# Tuning an antibody against a Rathayibacter acyl carrier protein

The starting design is an antibody Fv that sits across a mostly helical, glutamate-rich face of an acyl carrier protein from Rathayibacter. Every structure and binding outcome here is a prediction, with no measured affinity behind it.

Target: MMTSATEIFSALVGRAGELLAEKGEAWATEDVPTIHTSLRDLRLDSMEQVELISDLEVQFRVEIDDHRMREARTVGDVCNAIAGETKNSDPVREDF

Starting design: VH: EVQLQQSGAELVKPGASVKLSCTASGFTSTGKIVHWVKQRPEKGLEWIGRILPRIGLTKYDPKFQDKATITADTSSNTAYLQLSSLTSEDTAVYYCAGNDAGDKDYWGQGTTLTVSS VL: DIQMTQSPASLSASVGETVTITCRASGNINKWLAWYQQKQGKSPQLLVYNANNLADGVPSRFSGSGSGTQYSLKINSLQPEDFGSYYCQHQGFSLTTFGGGTKLEIK

The predicted pose of the binder on its target:
């Protein structure tokens, strides 16, 4: 099955909103995240961010590369990291 | 291949506590999340809770919040389920399960707990 | 808490038949639903995740479908090895809930 960018984005924002709600918070209407939103602006602490990423990895059954995760700055960067781990059907032959 | 090996069967008295274990073997980069599941004889599956072993963060079903304590030791790739104040309602098989990247779950073989006076 | 209502509780069918097992969630679960098979005396095994994705190694005669609150597992051309119990599971991160199960008996 192909996982759409829309499904990944919706899951990320939905789960991040749930984590905020667990501590009694919510984004104002004008602050609802977009793909350009900085990860810092989600208002999750470092442990909550680990929880968010782990949850997404489990839900989408991917493992995000540590380098890509360290370089990620925006919601879009995380979404792209998840999308990029979609498996391609490539022959694994290195006969050259 | 990841395998989850659970501790052996337990026969315990009401009111006691027990600590069950679940050890991952094989490729050790797995285990981002470990679940514990209860199954009483001829009953369905009940989710107890889970742990993110890397950071020790737990979540529990409210029914088990005062019964179960889930911990993990990443140096030994082992997760634990401690059950307190045991009653006959705790007699069951307890499974651990883990999810990794890919399309496969890993389940332990189950530990039978019998609470009998 | 999301409750999962699974039906039927038991089912008898002949080899070669097609069967369908259903789960209803008490609220929208956005396809975060898995199906498990448990053969007698064995641990559960994942069949379907995210409502309609077959797990690795699962025969194509199994399929999942549904959205919102209504989900189904379909088994085409039932085989003798399909005997056992089946469970749906809402895979919410904070709360995870199994359905009551369906015991499938092969005639």
């Amino acid at each position: 099955m192909m996982t759409s960018a829309t499904e990944i984005f919706s899951a990320l924002v939905g789960r991040a909103g749930e984590l905020l709600a667990e501590k009694g918070e919510a984004w104002a209407t004008e602050d609802v995240p977009t793909i350009h939103t900085s990860l810092r602006d989600l208002r999750l602490d470092s442990m909550e961010q680990v929880e968010l990423i782990s949850d997404l990895e489990v839900q989408f059954r991917v493992e995000i590369d540590d380098h890509r995760m360290r370089e990620a700055r925006t919601v879009g960067d995380v979404c792209n990291a998840i999308a990029g781990e979609t498996k391609n059907s490539d022959p694994v032959r290195e006969d050259f | 291949e990841v395998q989850l090996q659970q501790s052996g069967a337990e026969l315990v008295k009401p009111g006691a506590s027990v600590k069950l274990s679940c050890t991952a073997s094989g490729f050790t980069s797995t285990g981002k999340i470990v679940h514990w599941v209860k199954q009483r004889p001829e009953k369905g599956l009940e989710w107890i809770g889970r742990i993110l072993p890397r950071i020790g963060l737990t979540k529990y079903d409210p029914k088990f919040q005062d019964k179960a304590t889930i911990t993990a030791d990443t140096s030994s790739n082992t997760a634990y389920l401690q059950l307190s104040s045991l009653t006959s309602e705790d007699t069951a098989v307890y499974y651990c399960a883990g999810n990794d990247a890919g399309d496969k779950d890993y389940w332990g073989q189950g530990t039978t707990l019998t609470v009998s006076s | 808490d999301i409750q999962m209502t699974q039906s039927p509780a038991s089912l008898s069918a002949s080899v070669g038949e097609t069967v369908t097992i259903t789960c209803r969630a008490s609220g929208n679960i956005n396809k975060w639903l898995a199906w498990y098979q448990q053969k007698q005396g064995k641990s559960p095994q994942l069949l379907v995740y995210n409502a309609n994705n077959l797990a690795d190694g699962v025969p194509s005669r199994f399929s999942g479908s549904g959205s919102g609150t209504q989900y189904s597992l379909k088994i085409n051309s039932l085989q003798p090895e399909d005997f056992g119990s089946y469970y749906c599971q809402h895979q919410g991160f904070s709360l995870t809930t199994f359905g009551g199960g369906t015991k499938l008996e092969i005639k």

Numbering is sequential along each chain. Antibody residues are marked VH or VL, and unmarked residues belong to the target.

CDR-H2 lies along the target from Met47 to Ser54, with VH Arg50 and VH Lys59 both pairing with Glu51. CDR-H1 covers Glu57 and Val58, while CDR-H3 follows the loop from Arg61 to Glu63. The light chain sets aromatic rings against Arg15, Gln59, Phe60 and Arg61. This design is the first lead, and each trial mutates the current lead and is compared with it.

## The CDR-H2 charges and the light-chain contacts

Trial 1 combines VH K59L, VL Y49A and VL N53D. VH Lys59 forms salt bridges with Glu22 and Glu51 near the like-charged Arg15, VL Tyr49 rests on Arg61, and VL Asn53 touches Met1. The variant scores far below the current lead and cannot be placed reliably on the target. Losing the salt bridges and the aromatic packing could explain this, but no one mutation can be blamed.

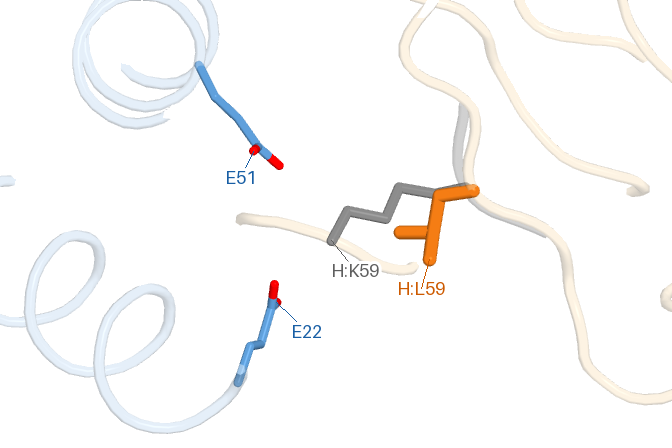
VH K59L is overlaid on the earlier pose near Glu22 and Glu51, with the old side chain gray, the new one orange and target residues blue. Here and below, any dashes link polar atoms that lie close in one sampled model; only those that persist from model to model count as bonds in the text.

Trial 2 makes VH R54P, VL W32Y and VL F93H. VH Arg54 grazes Val50, VL Trp32 lies against Gln59 and Phe60, and VL Phe93 against Arg15 and Asp55. Predicted affinity is much lower, and the pose is uncertain. Smaller, more polar rings may pack less well, or proline may distort CDR-H2.

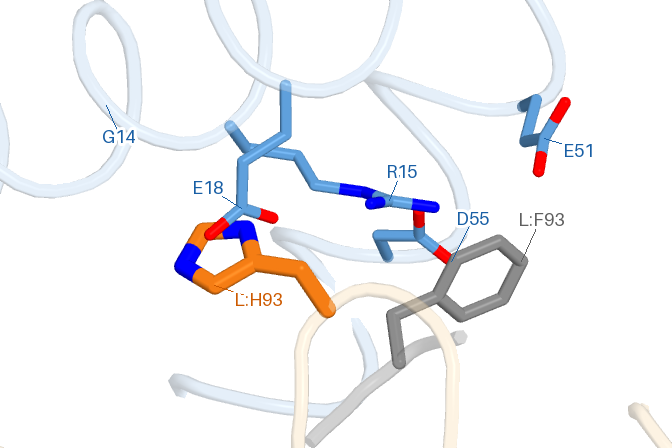
VL F93H is overlaid on the earlier pose among Arg15, Glu18 and Asp55.

Trial 3 brings together VH R50H, VH R54S and VL Y49W, at positions that meet Glu51, Val50 and Arg61 respectively. The set is computed to be unfavorable. With no dependable pose, the cause stays open: histidine may fit poorly, or tryptophan may crowd its site.

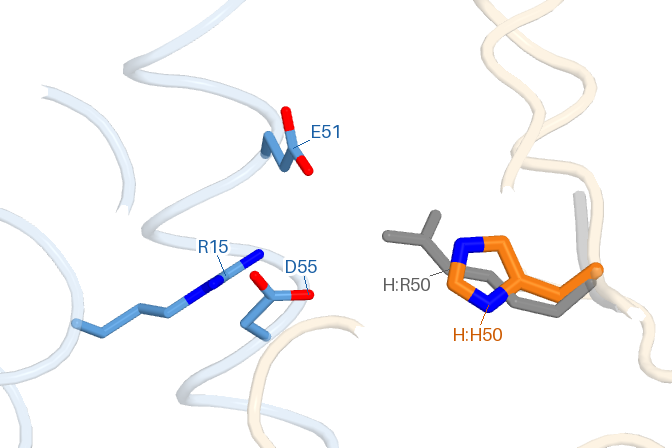
VH R50H is overlaid on the earlier pose beside Arg15, Glu51 and Asp55.

Trial 4 is VL Q91R, replacing a glutamine that makes a backbone hydrogen bond to Gln59. Predicted affinity is about the same, so the lead stays. The arginine finds no steady partner and the antibody sits differently, showing that a similar outcome need not mean a similar interface.

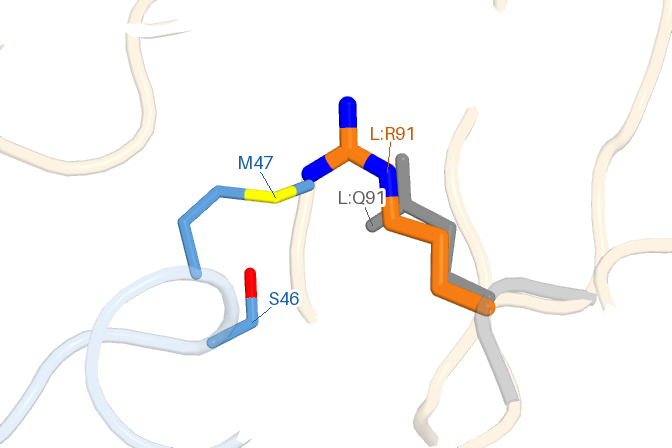
VL Q91R appears near Ser46 and Met47, with the old antibody laid onto the new pose.

Trial 5, VL W32I, removes the ring that covers Gln59 and Phe60. It scores below the current lead and yields no trustworthy pose. A compact, purely nonpolar side chain probably cannot replace the broad surface or polar interactions that tryptophan offers.

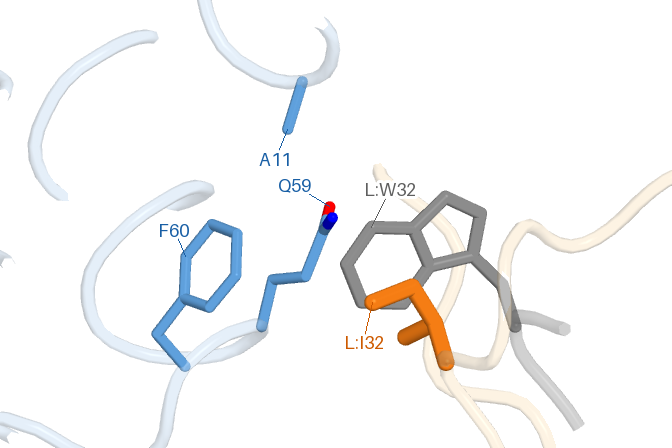
VL W32I is shown with Ala11, Gln59 and Phe60.

## CDR-H3 and CDR-H1 around Val58

Trial 6 tests VH D100S, where the aspartate only brushes Arg61. Predicted affinity is higher, and the variant becomes the current lead. The serine has no steady contact, and VL Gln91 loses its hydrogen bond to Gln59, so the contacts do not explain the gain. Shedding a poorly paired negative charge near an acidic target may help.

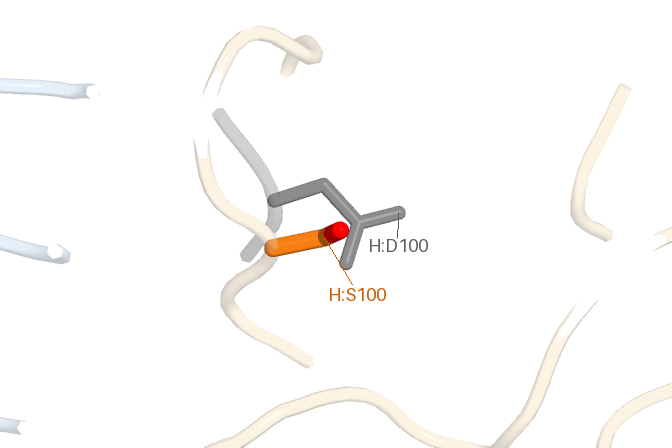
VH D100S is shown with no target residue close enough to draw.

In trial 7, VH I33F enlarges a side chain that sits against Asp55 and Val58. The mutation is computed to be favorable and is carried forward. Phenylalanine keeps both contacts and adds Ser54, which VH Leu52 also gains, while VH Lys32 loses its packing against Glu57 and VL Phe93 leaves Leu56. The ring likely covers this stretch of helix more fully.

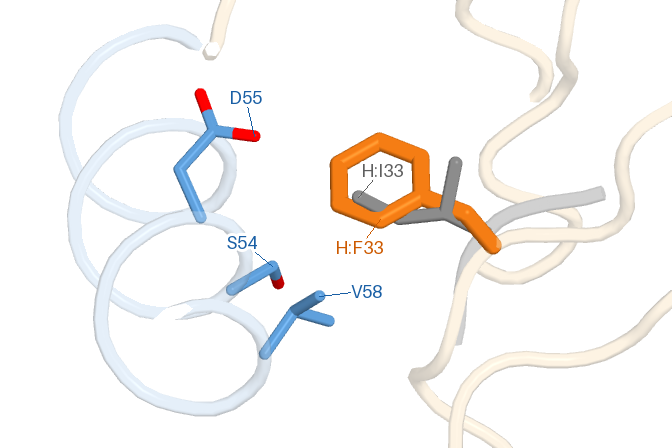
VH I33F faces Ser54, Asp55 and Val58.

Trial 8 makes VH N99E at an asparagine touching Val58. It scores about level with the current lead and is not kept. Glutamate touches the same valine, which presumably has nothing to offer a charge.

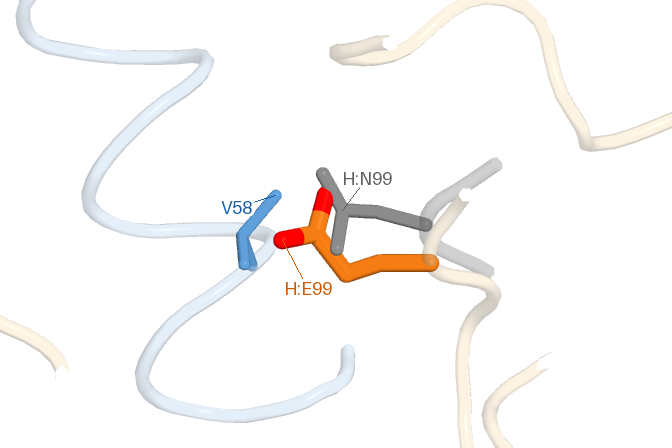
VH N99E is shown beside Val58.

Trial 9 combines VH G31I, VH P53L and VH N99L. The glycine skims Ser54, the proline has no steady contact, and the asparagine meets Val58. This variant scores above the current lead and replaces it. Of the new residues, only VH Leu99 steadily touches the target, again at Val58. Nearby, VH Lys32 gains Val58, VH Ala101 gains Glu57, and VH Gly102 makes a backbone hydrogen bond to Arg61. Leucine is a natural partner for valine, but the other two mutations may contribute by shaping the loops.

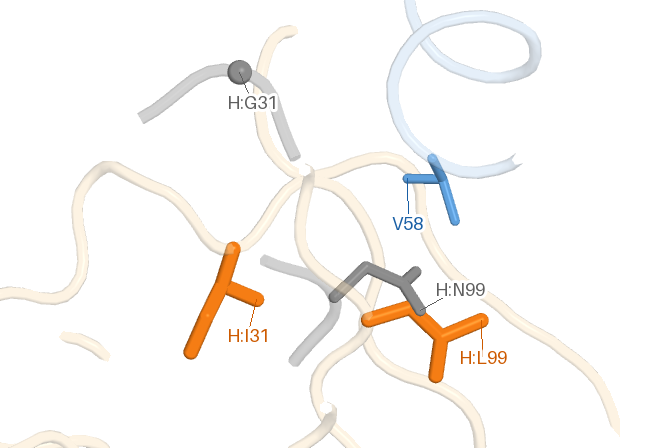
VH N99L and VH G31I are shown with Val58.

Trial 10 makes VH R50H, VH A101K and VH G102A. The arginine pairs with Glu51 and Asp55. The alanine nestles against Glu57, Val62 and Glu63, bonding backbone to backbone with Val62, and the glycine bonds to Arg61. The combination is computed to be strongly unfavorable. VH His50 has no steady contact, while VH Ala102 keeps the backbone bond. VH Lys101 forms a salt bridge with Glu63, but VH Lys32 loses its own. The new charge pair may therefore just displace an old one, and added bulk in CDR-H3 or the histidine could account for the loss.

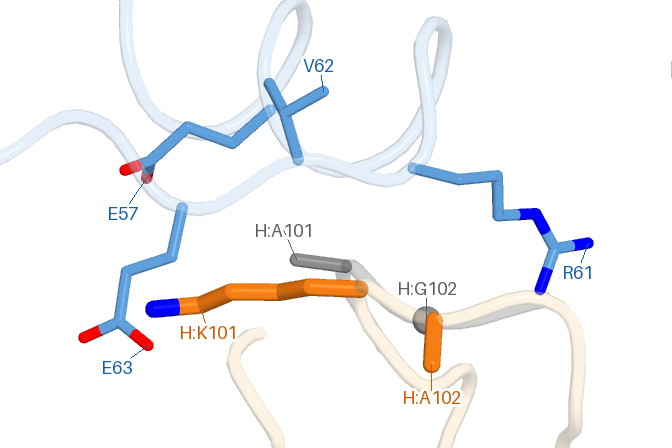
VH A101K and VH G102A lie beside Glu57, Arg61, Val62 and Glu63.

## The surfaces around Glu51, Arg61 and Arg15

Trial 11 joins VH L57S, VH S100G and VL N30D. The leucine leans on Glu51, the serine by now makes a backbone hydrogen bond to Arg61, and the asparagine has no steady partner. Predicted affinity hardly moves, and the lead stands. VH Ser57 hydrogen-bonds to Glu51, but VH Lys59 loses its salt bridge there, and VH Gly100 only grazes Val58 and Arg61. Gains and losses may cancel.

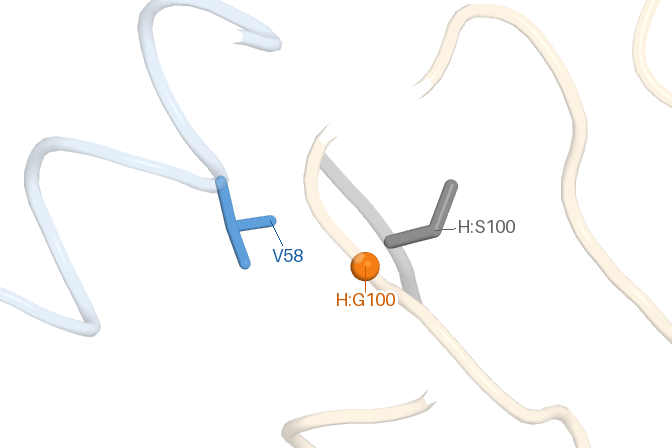
VH S100G is shown near Val58.

Trial 12 pairs the same VH L57S, over Glu51, with VL K31N and VL F93V. VL Lys31 just reaches Glu7, and VL Phe93 covers Arg15, Glu18 and Asp55. Predicted affinity is higher, and all three mutations enter the lead. VH Ser57 again bonds to Glu51, VL Asn31 stays marginal, and VL Val93 trades Asp55 for Leu19. VL Trp32 gains Gly14 and Glu18, and VL Asn50 bonds to Glu7 while releasing the Gln59 backbone. The salt bridges from VH Arg50 to Asp55 and from VH Lys59 to Glu51 disappear. The light chain may settle better on the helix bearing Arg15, though no mutation is tested alone.

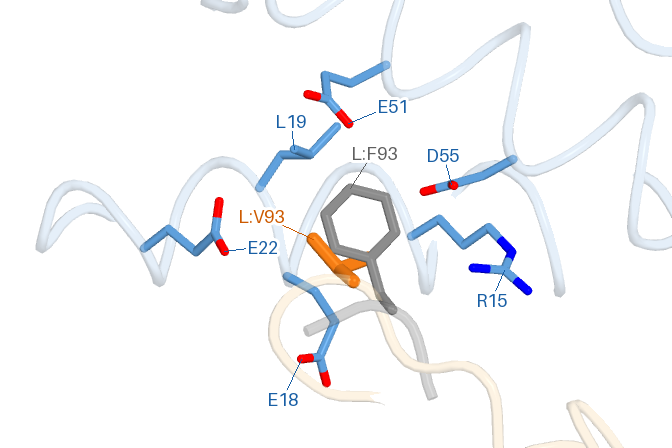
VL F93V is shown with Arg15, Glu18, Leu19 and Asp55.

Trial 13, VH S57I, replaces the hydroxyl bonded to Glu51. It is computed to be neutral, so serine stays. Isoleucine contacts Met47, and the two salt bridges just lost return, suggesting that polar and nonpolar residues both find workable arrangements here.

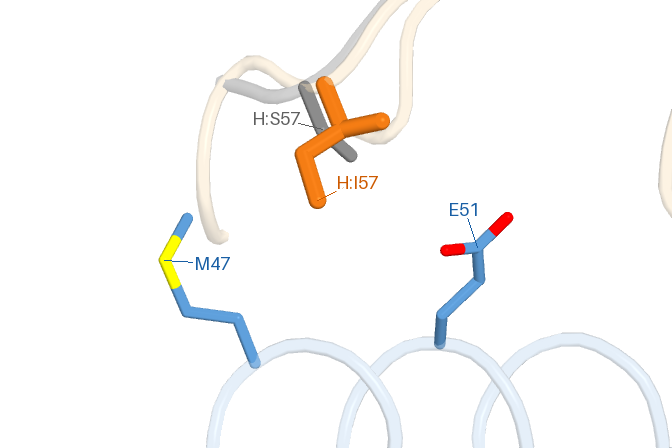
VH S57I is shown with Met47 and Glu51.

Trial 14 uses VH D105Q to neutralize an aspartate paired with Arg61. The variant scores on a par with the current lead and is set aside. Glutamine makes no steady contact, but VH Asp103 gains a backbone bond to Arg61 as VH Ser100 loses one. The salt bridge seems to add little, perhaps because water competes for both charges.

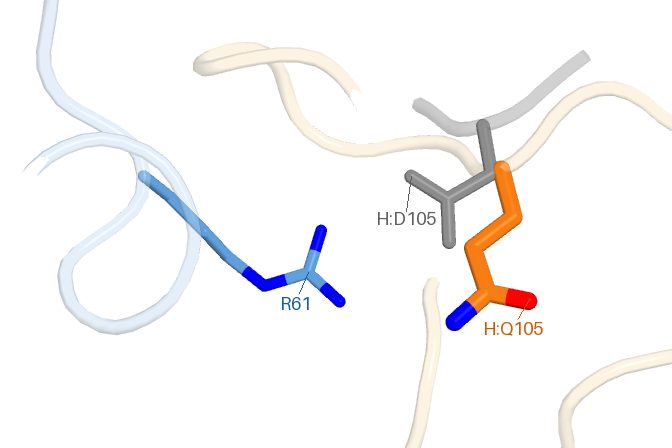
VH D105Q is shown beside Arg61.

Trial 15, VH R50E, reverses the charge that pairs with Glu51. Predicted affinity is essentially unchanged, and arginine is retained. The glutamate has no steady contact and VH Ser57 loses its bond to Glu51, but VH Lys59 regains its salt bridge there, which may compensate. Loss of the arginine alone is thus a doubtful explanation for trials 3 and 10.

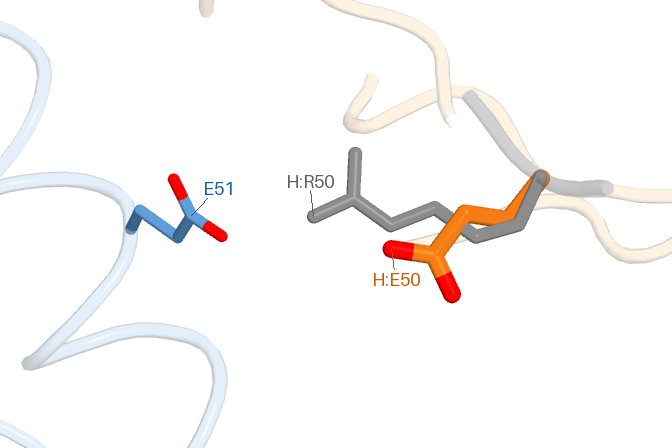
VH R50E is shown near Glu51.

Trial 16 makes VL W32D, where the ring now spans Gly14, Arg15, Glu18 and Gln59. It scores about even with the current lead, which is kept. Aspartate forms a salt bridge with Arg15 and still touches Gln59, while VH Arg50 and VH Lys59 regain Asp55 and Glu51 respectively. Charge pairing may offset lost packing in a way isoleucine cannot, although trial 5 starts from a different lead.

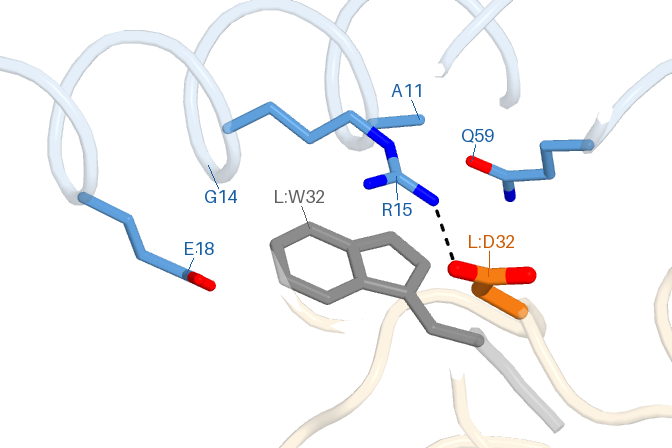
VL W32D is shown among Gly14, Arg15, Glu18 and Gln59.

## The whole interface

The best design is the lead from trial 12, carrying VH G31I, I33F, P53L, L57S, N99L and D100S, plus VL K31N and F93V. Its predicted affinity is far higher than that of the start, and its interface is modelled with confidence.

Final design: VH: EVQLQQSGAELVKPGASVKLSCTASGFTSTIKFVHWVKQRPEKGLEWIGRILLRIGSTKYDPKFQDKATITADTSSNTAYLQLSSLTSEDTAVYYCAGLSAGDKDYWGQGTTLTVSS VL: DIQMTQSPASLSASVGETVTITCRASGNINNWLAWYQQKQGKSPQLLVYNANNLADGVPSRFSGSGSGTQYSLKINSLQPEDFGSYYCQHQGVSLTTFGGGTKLEIK

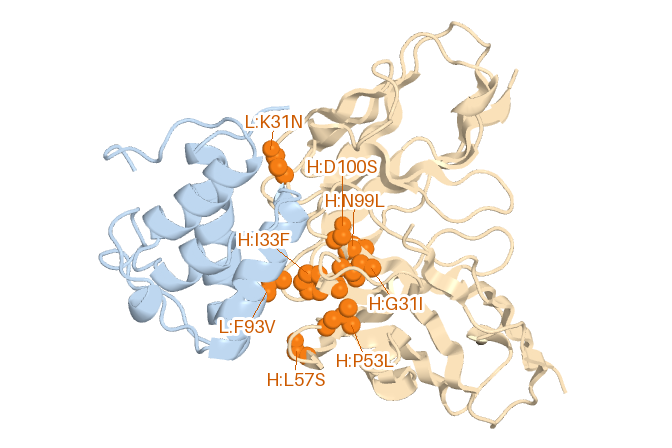
The final complex shows the target in pale blue and the antibody in pale orange, with mutated side chains as orange spheres.

The predictions favor nonpolar cover for Val58 and its helix, with an aromatic ring at VH 33 and, less certainly, leucine at VH 99. Along the Arg61 to Glu63 loop, they favor small, uncharged residues at VH 100 to 102 that leave room for backbone hydrogen bonds, with VH Lys32 pairing with Glu57 and Glu63. Near Arg15, they accept valine at VL 93 and either tryptophan or a charge-paired aspartate at VL 32.

VH 50, 57 and 105 each tolerate a mutation that removes their polar contact, so those bonds appear replaceable. The predictions argue against isoleucine at VL 32 and aspartate at VH 100. On weaker evidence from combined mutations, they also discourage histidine at VH 50, extra bulk at VH 101 and 102, and replacing VH Lys59 or VL Tyr49.